Client: My target is an anti-sigma factor antagonist from Planctomycetota: MSNEHGLIIEIDGAEQPLVRLRGEIDLRSSPMLRERLLDLVERRPQRVILDLSDVQYMDSSGVGTVVELKRRLDRAGAPIVLVGLQPRVRSVFEITKLDQFFKIVDTVEQAQQA

My starting antibody Fv, numbered sequentially along each chain, is: VH: QVQLVQSGAEVKKPGSSVKVSCKASGGSIGLFHVSWVRQAPGQGLEWMGWILAKFDAENYAQKFQGRVIITADESSNTAYMELNSLKSEDTAVYYCAKQNTGLDLGDDEPDPDALNIWGQGTMVTVSS VL: DIVLTQTPLSLPVSLGDQASISCRSSQSLLDSKGNNYLHWYLQKPGQSPKLLIYKASNRFSGVPDRFSGSGSGTDFTLKISRVEAEDLGVYFCSQSLNILHRTFGAGTKLELK

Consultant: All structures and binding effects here are predicted from modelled interfaces, not measured.

Client: Could you check whether heavy-chain D56G+N100S gives the target a stronger partner than the starting template? D56 lies against target R71, and the backbones of D56 and N100 hydrogen-bond to target R71 and K97 respectively.

Consultant: No, a predicted equivalent, so the template stays. Both bonds survive, probably because they need neither side chain.

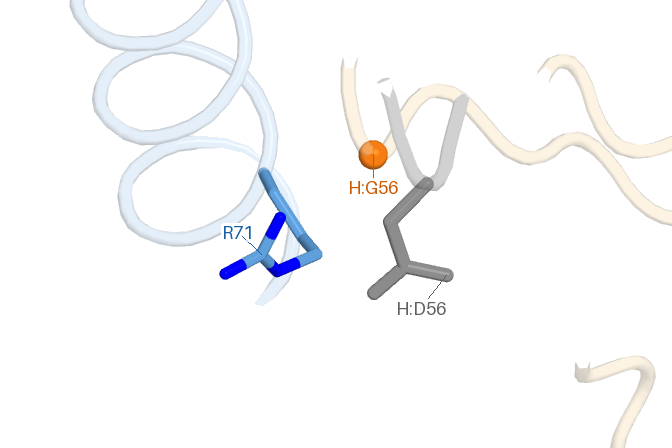
Heavy-chain D56G beside target R71, with the old side chain gray, the new orange and target residues blue. These views use one predicted model apiece and draw its polar contacts as dashes; only those that persist from model to model count as bonds in the text.

Client: Does heavy-chain L52D+L103R damage the interface? Both leucines touch target T96, and L52 also meets L98.

Consultant: Yes, predicted binding suffers badly. No reliable pose emerges. Burying charge where leucines sat is probably costly, though either substitution could be responsible.

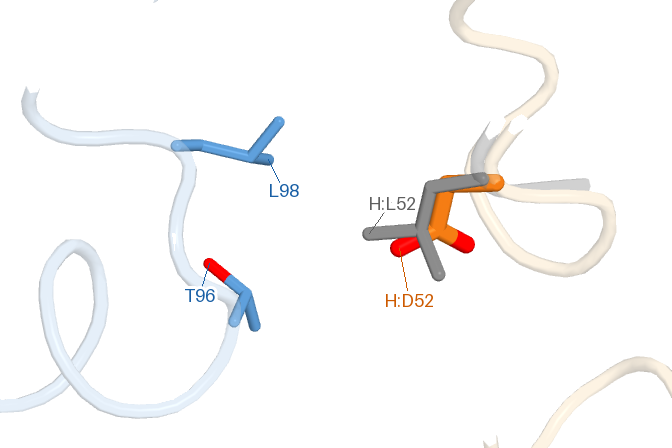
Heavy-chain L52D overlaid on the template's pose, with target T96 and L98.

Client: How does heavy-chain S28N+D56G+D107P stack up? Of these, only D56 has a steady contact, with target R71.

Consultant: Ahead in predicted binding, so it becomes the template. G56 keeps the backbone bond, N28 and P107 make no steady contact, and heavy-chain L103 gains target I95. Proline might steady CDR-H3, but no substitution can be credited alone.

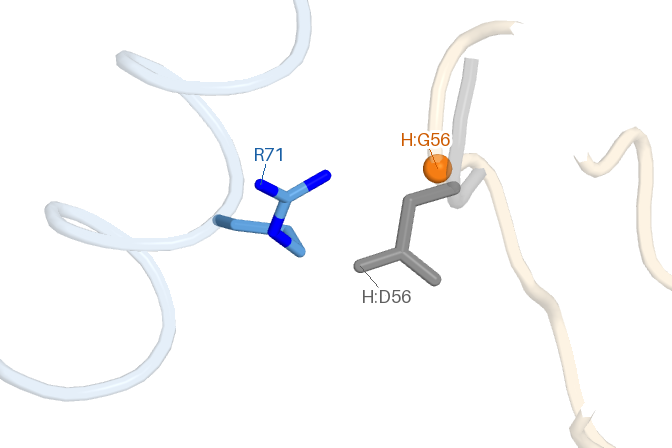
Heavy-chain D56G beside target R71.

Client: Would dropping heavy-chain F55P plus light-chain L97S+L100F mean missing a better binder? F55 nestles against target S60, V63, T96 and L98, while both leucines contact target Q100.

Consultant: No, predicted binding declines sharply. The model finds no convincing arrangement. Proline may both strip away a broad hydrophobic contact and distort CDR-H2, though the light-chain substitutions could contribute.

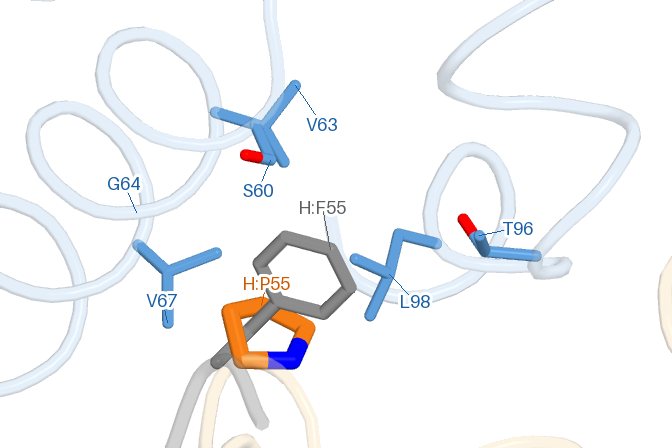
Heavy-chain F55P with target S60, V63, G64, V67, T96 and L98.

Client: Does heavy-chain L52D+G102M make a stronger partner? L52 touches target T96 and L98, and G102 bonds backbone to backbone with target I95.

Consultant: No, a far weaker one is predicted, again without a dependable pose. Aspartate at 52 remains suspect, and methionine may crowd the close backbone approach that glycine allows.

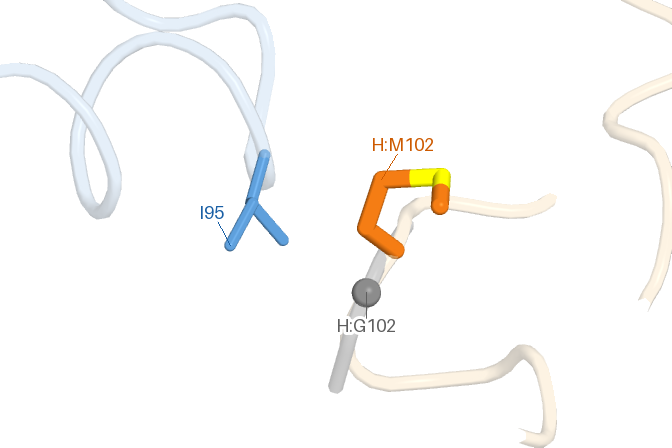
Heavy-chain G102M beside target I95.

Client: Does light-chain S96G+L97F harm the interface? S96 grazes target Q100, and L97 bonds to it through its backbone.

Consultant: No, predicted binding benefits, and this becomes the template. F97 keeps the bond, while G96 has no steady contact. The contacts don't explain the gain.

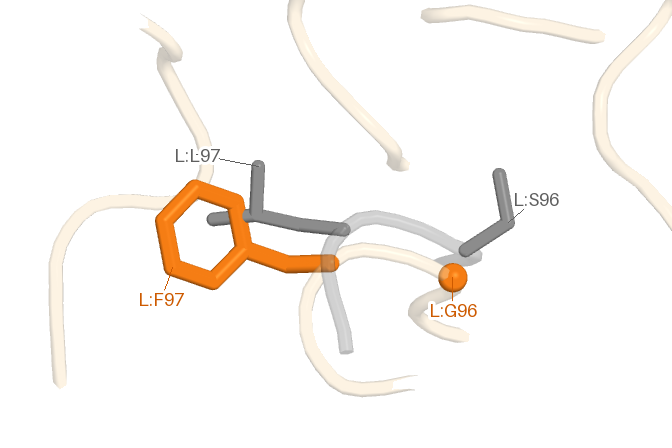
Light-chain S96G+L97F, with no target residue near enough to draw.

Client: How does heavy-chain F55L+T101S+L103G compare? All three original residues touch target T96; F55 also covers S60, V63 and L98, and L103 reaches I95.

Consultant: Far behind in the prediction, with no trustworthy pose. Each substitution shrinks a side chain, so together they probably leave target T96 poorly enclosed.

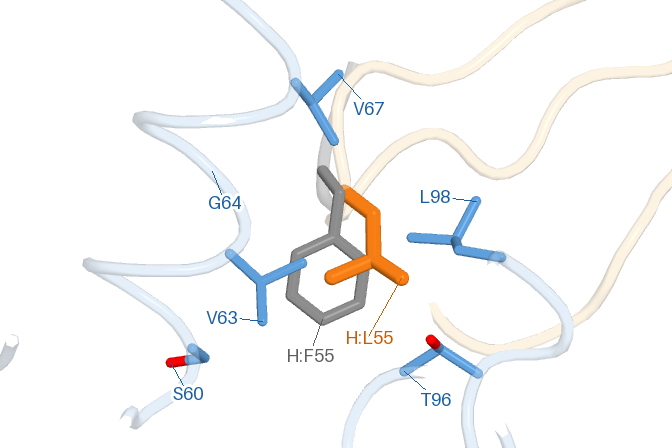
Heavy-chain F55L overlaid on the template's pose, with target S60, V63, G64, V67, T96 and L98.

Client: Would I miss a better binder by dropping heavy-chain F55Q+A57V? F55 spans that same four-residue patch, and A57 touches target F101.

Consultant: No, predicted binding falls steeply. Q55 retains only target V63 and L98, and heavy-chain W50 loses F101. V57 adds target V67 and L98, and heavy-chain E58 forms a salt bridge with R71, but these apparently cannot make up for the lost aromatic packing.

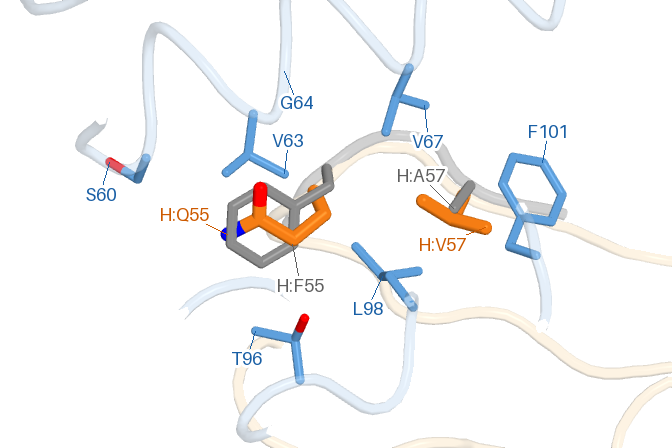
Heavy-chain F55Q+A57V with target S60, V63, G64, V67, T96, L98 and F101.

Client: Could heavy-chain G56V+E58W+Q99F give a stronger partner? G56 has its backbone bond to target R71, E58 brushes R71 and F101, and Q99 grazes K97.

Consultant: No, the prediction is weaker. W58 rests on target R71 and F99 on K97, but V56 loses the bond. Heavy-chain H33 stops packing against target K97, and L103 against T96. The added bulk seems to displace existing contacts.

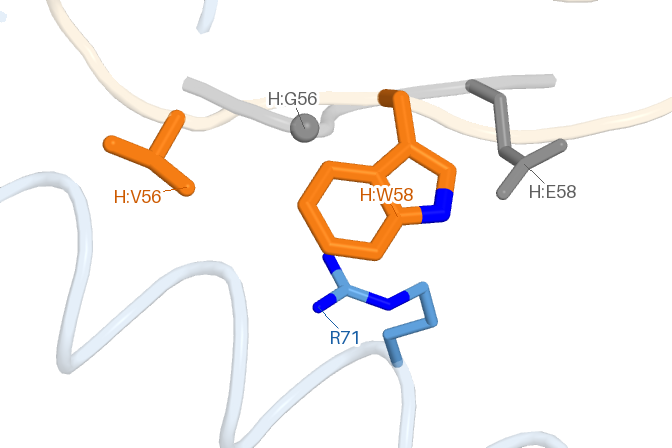
Heavy-chain G56V+E58W beside target R71.

Client: Does heavy-chain L52V+L103A+D111S damage the interface? The leucines cover target I95, T96 and L98 between them, and D111 forms a salt bridge with target K97.

Consultant: Yes, severely in the prediction, and no pose is credible. Shorter hydrophobic side chains and a missing charge could each contribute.

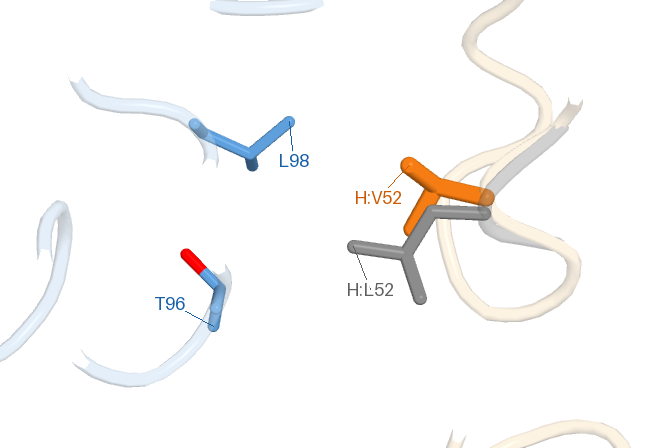
Heavy-chain L52V overlaid on the template's pose, with target T96 and L98.

Client: Where does heavy-chain W50E+L52Y plus light-chain I99M stand? W50 touches target L98 and F101, L52 touches T96 and L98, and I99 lies against K97 and Q100, with a backbone bond to the latter.

Consultant: Far behind in predicted binding, and its placement is uncertain. Glutamate probably suits that hydrophobic surface poorly, and tyrosine may be too large at 52.

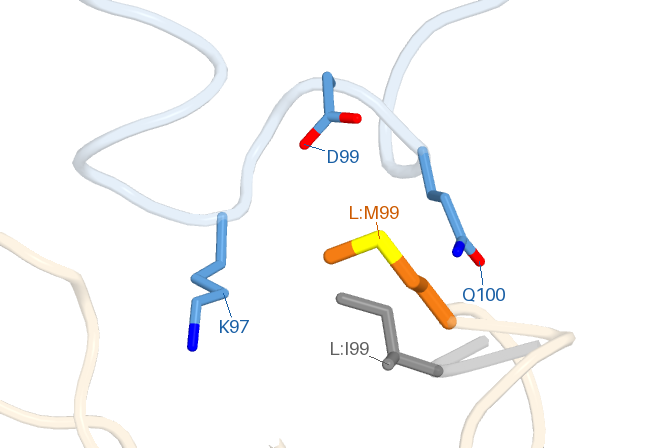
Light-chain I99M overlaid on the template's pose, with target K97, D99 and Q100.

Client: Would skipping heavy-chain G56W+D113Q plus light-chain L100V cost me a better binder? G56 bonds to target R71, D113 pairs with K97, and L100 touches Q100 and F101.

Consultant: No, predicted binding is much poorer. W56 sits against target S60 and S61 instead, Q113 loses the salt bridge, and V100 keeps only F101. Heavy-chain F55 also loses target L98. Heavy-chain E58 gains a salt bridge to target R71, apparently too little to compensate.

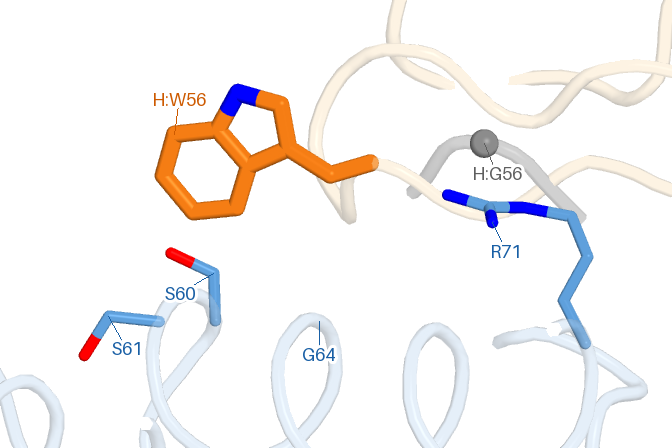
Heavy-chain G56W with target S60, S61, G64 and R71.

Client: Is heavy-chain D111S plus light-chain L100I a stronger partner? D111 pairs with target K97, and L100 meets Q100 and F101.

Consultant: No, a much weaker one is predicted. S111 only skims target K97, and I100 only skims Q100. Heavy-chain H33 and N100 lose their K97 contacts too, suggesting that the salt bridge holds the lysine in place, although the isoleucine may share the blame.

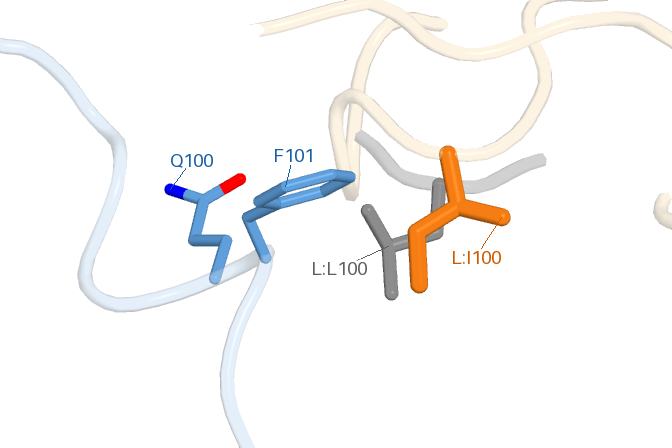
Light-chain L100I with target Q100 and F101.

Client: Does heavy-chain T101V+D111L plus light-chain F97Y hurt the interface? The original residues contact target T96, K97 and Q100 respectively.

Consultant: Yes, predicted binding suffers greatly. V101 and Y97 preserve their contacts, but L111 makes no steady one, and heavy-chain N100 again loses its bond to target K97. That strengthens the case for a negative charge at 111.

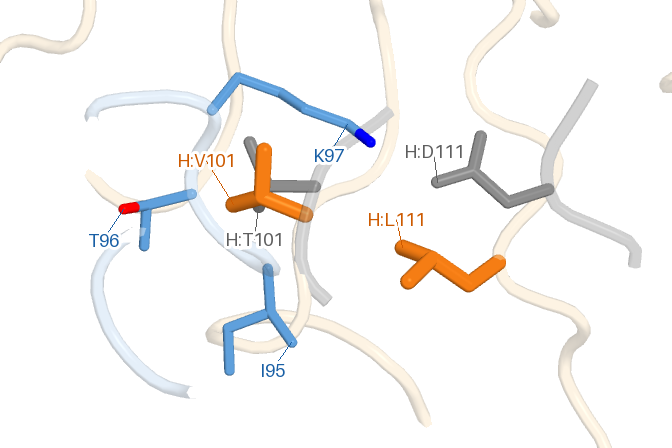
Heavy-chain T101V+D111L with target I95, T96 and K97.

Client: How does heavy-chain G56K+A57Y plus light-chain F97Y measure up? G56 and F97 make backbone bonds to target R71 and Q100 respectively, and A57 touches F101.

Consultant: Far behind in the prediction, with no settled pose. Lysine may repel target R71, and tyrosine may not fit alanine's space.

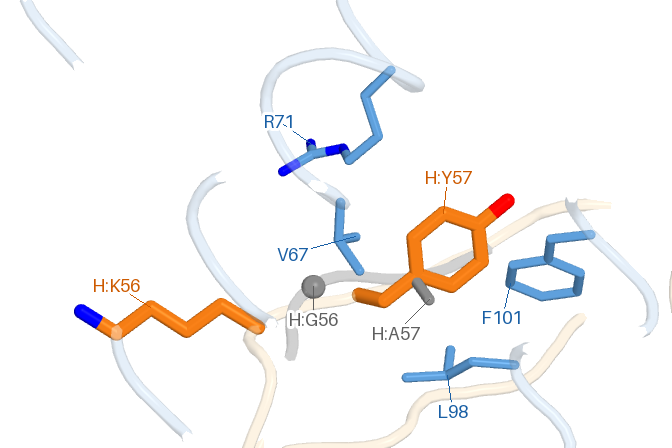
Heavy-chain G56K+A57Y with target V67, R71, L98 and F101.

Client: Would dropping heavy-chain Q99V plus light-chain Y37Q mean missing a better binder? Q99 grazes target K97, and Y37 has no steady contact.

Consultant: Yes, keep it; it is predicted to bind better and becomes the template. V99 still only grazes target K97, Q37 makes no steady contact, and heavy-chain L103 loses target I95. Nothing in these contacts accounts for the gain.

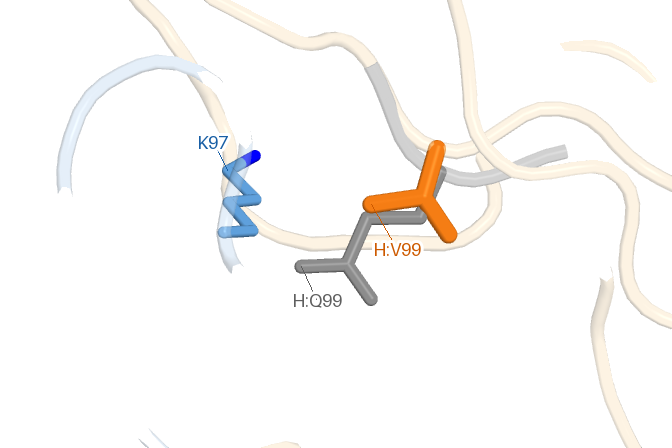
Heavy-chain Q99V beside target K97.

Client: Which design is best overall?

Consultant: That last mutant, which carries heavy-chain S28N+D56G+Q99V+D107P and light-chain Y37Q+S96G+L97F. Its modelled interface is confident and its predicted binding far better than at the start: VH: QVQLVQSGAEVKKPGSSVKVSCKASGGNIGLFHVSWVRQAPGQGLEWMGWILAKFGAENYAQKFQGRVIITADESSNTAYMELNSLKSEDTAVYYCAKVNTGLDLGPDEPDPDALNIWGQGTMVTVSS VL: DIVLTQTPLSLPVSLGDQASISCRSSQSLLDSKGNNQLHWYLQKPGQSPKLLIYKASNRFSGVPDRFSGSGSGTDFTLKISRVEAEDLGVYFCSQGFNILHRTFGAGTKLELK

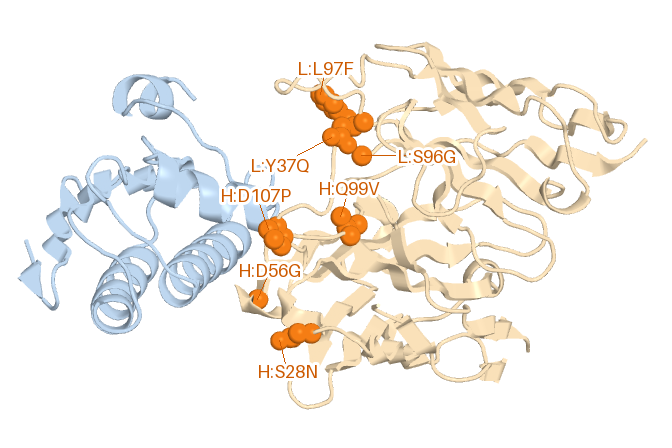
The final complex, with the target pale blue, the binder pale orange and side chains that differ from the start as orange spheres.

Client: What does this target want from a binder?

Consultant: The predictions favor a close hydrophobic fit around target V63, T96, L98 and F101. Heavy-chain W50 and F55 supply aromatic surfaces, L52 and L103 supply aliphatic ones, and small A57 and T101 complete the fit. Target K97 appears to want negative charge from both heavy-chain D111 and D113.

Hydrogen bonds run from heavy-chain H33, N100 and G102 to target T96, K97 and I95 respectively, and glycine probably leaves the necessary room at 102. Light-chain F97 and I99 hold target Q100 through their backbones, with L100 packed alongside.

The predictions argue against shrinking or charging the hydrophobic core, removing either aspartate, or adding bulk at heavy-chain 56 and 57. The gains come from positions with little or no side-chain contact. Since every mutant combines substitutions, these preferences for single positions remain inferences.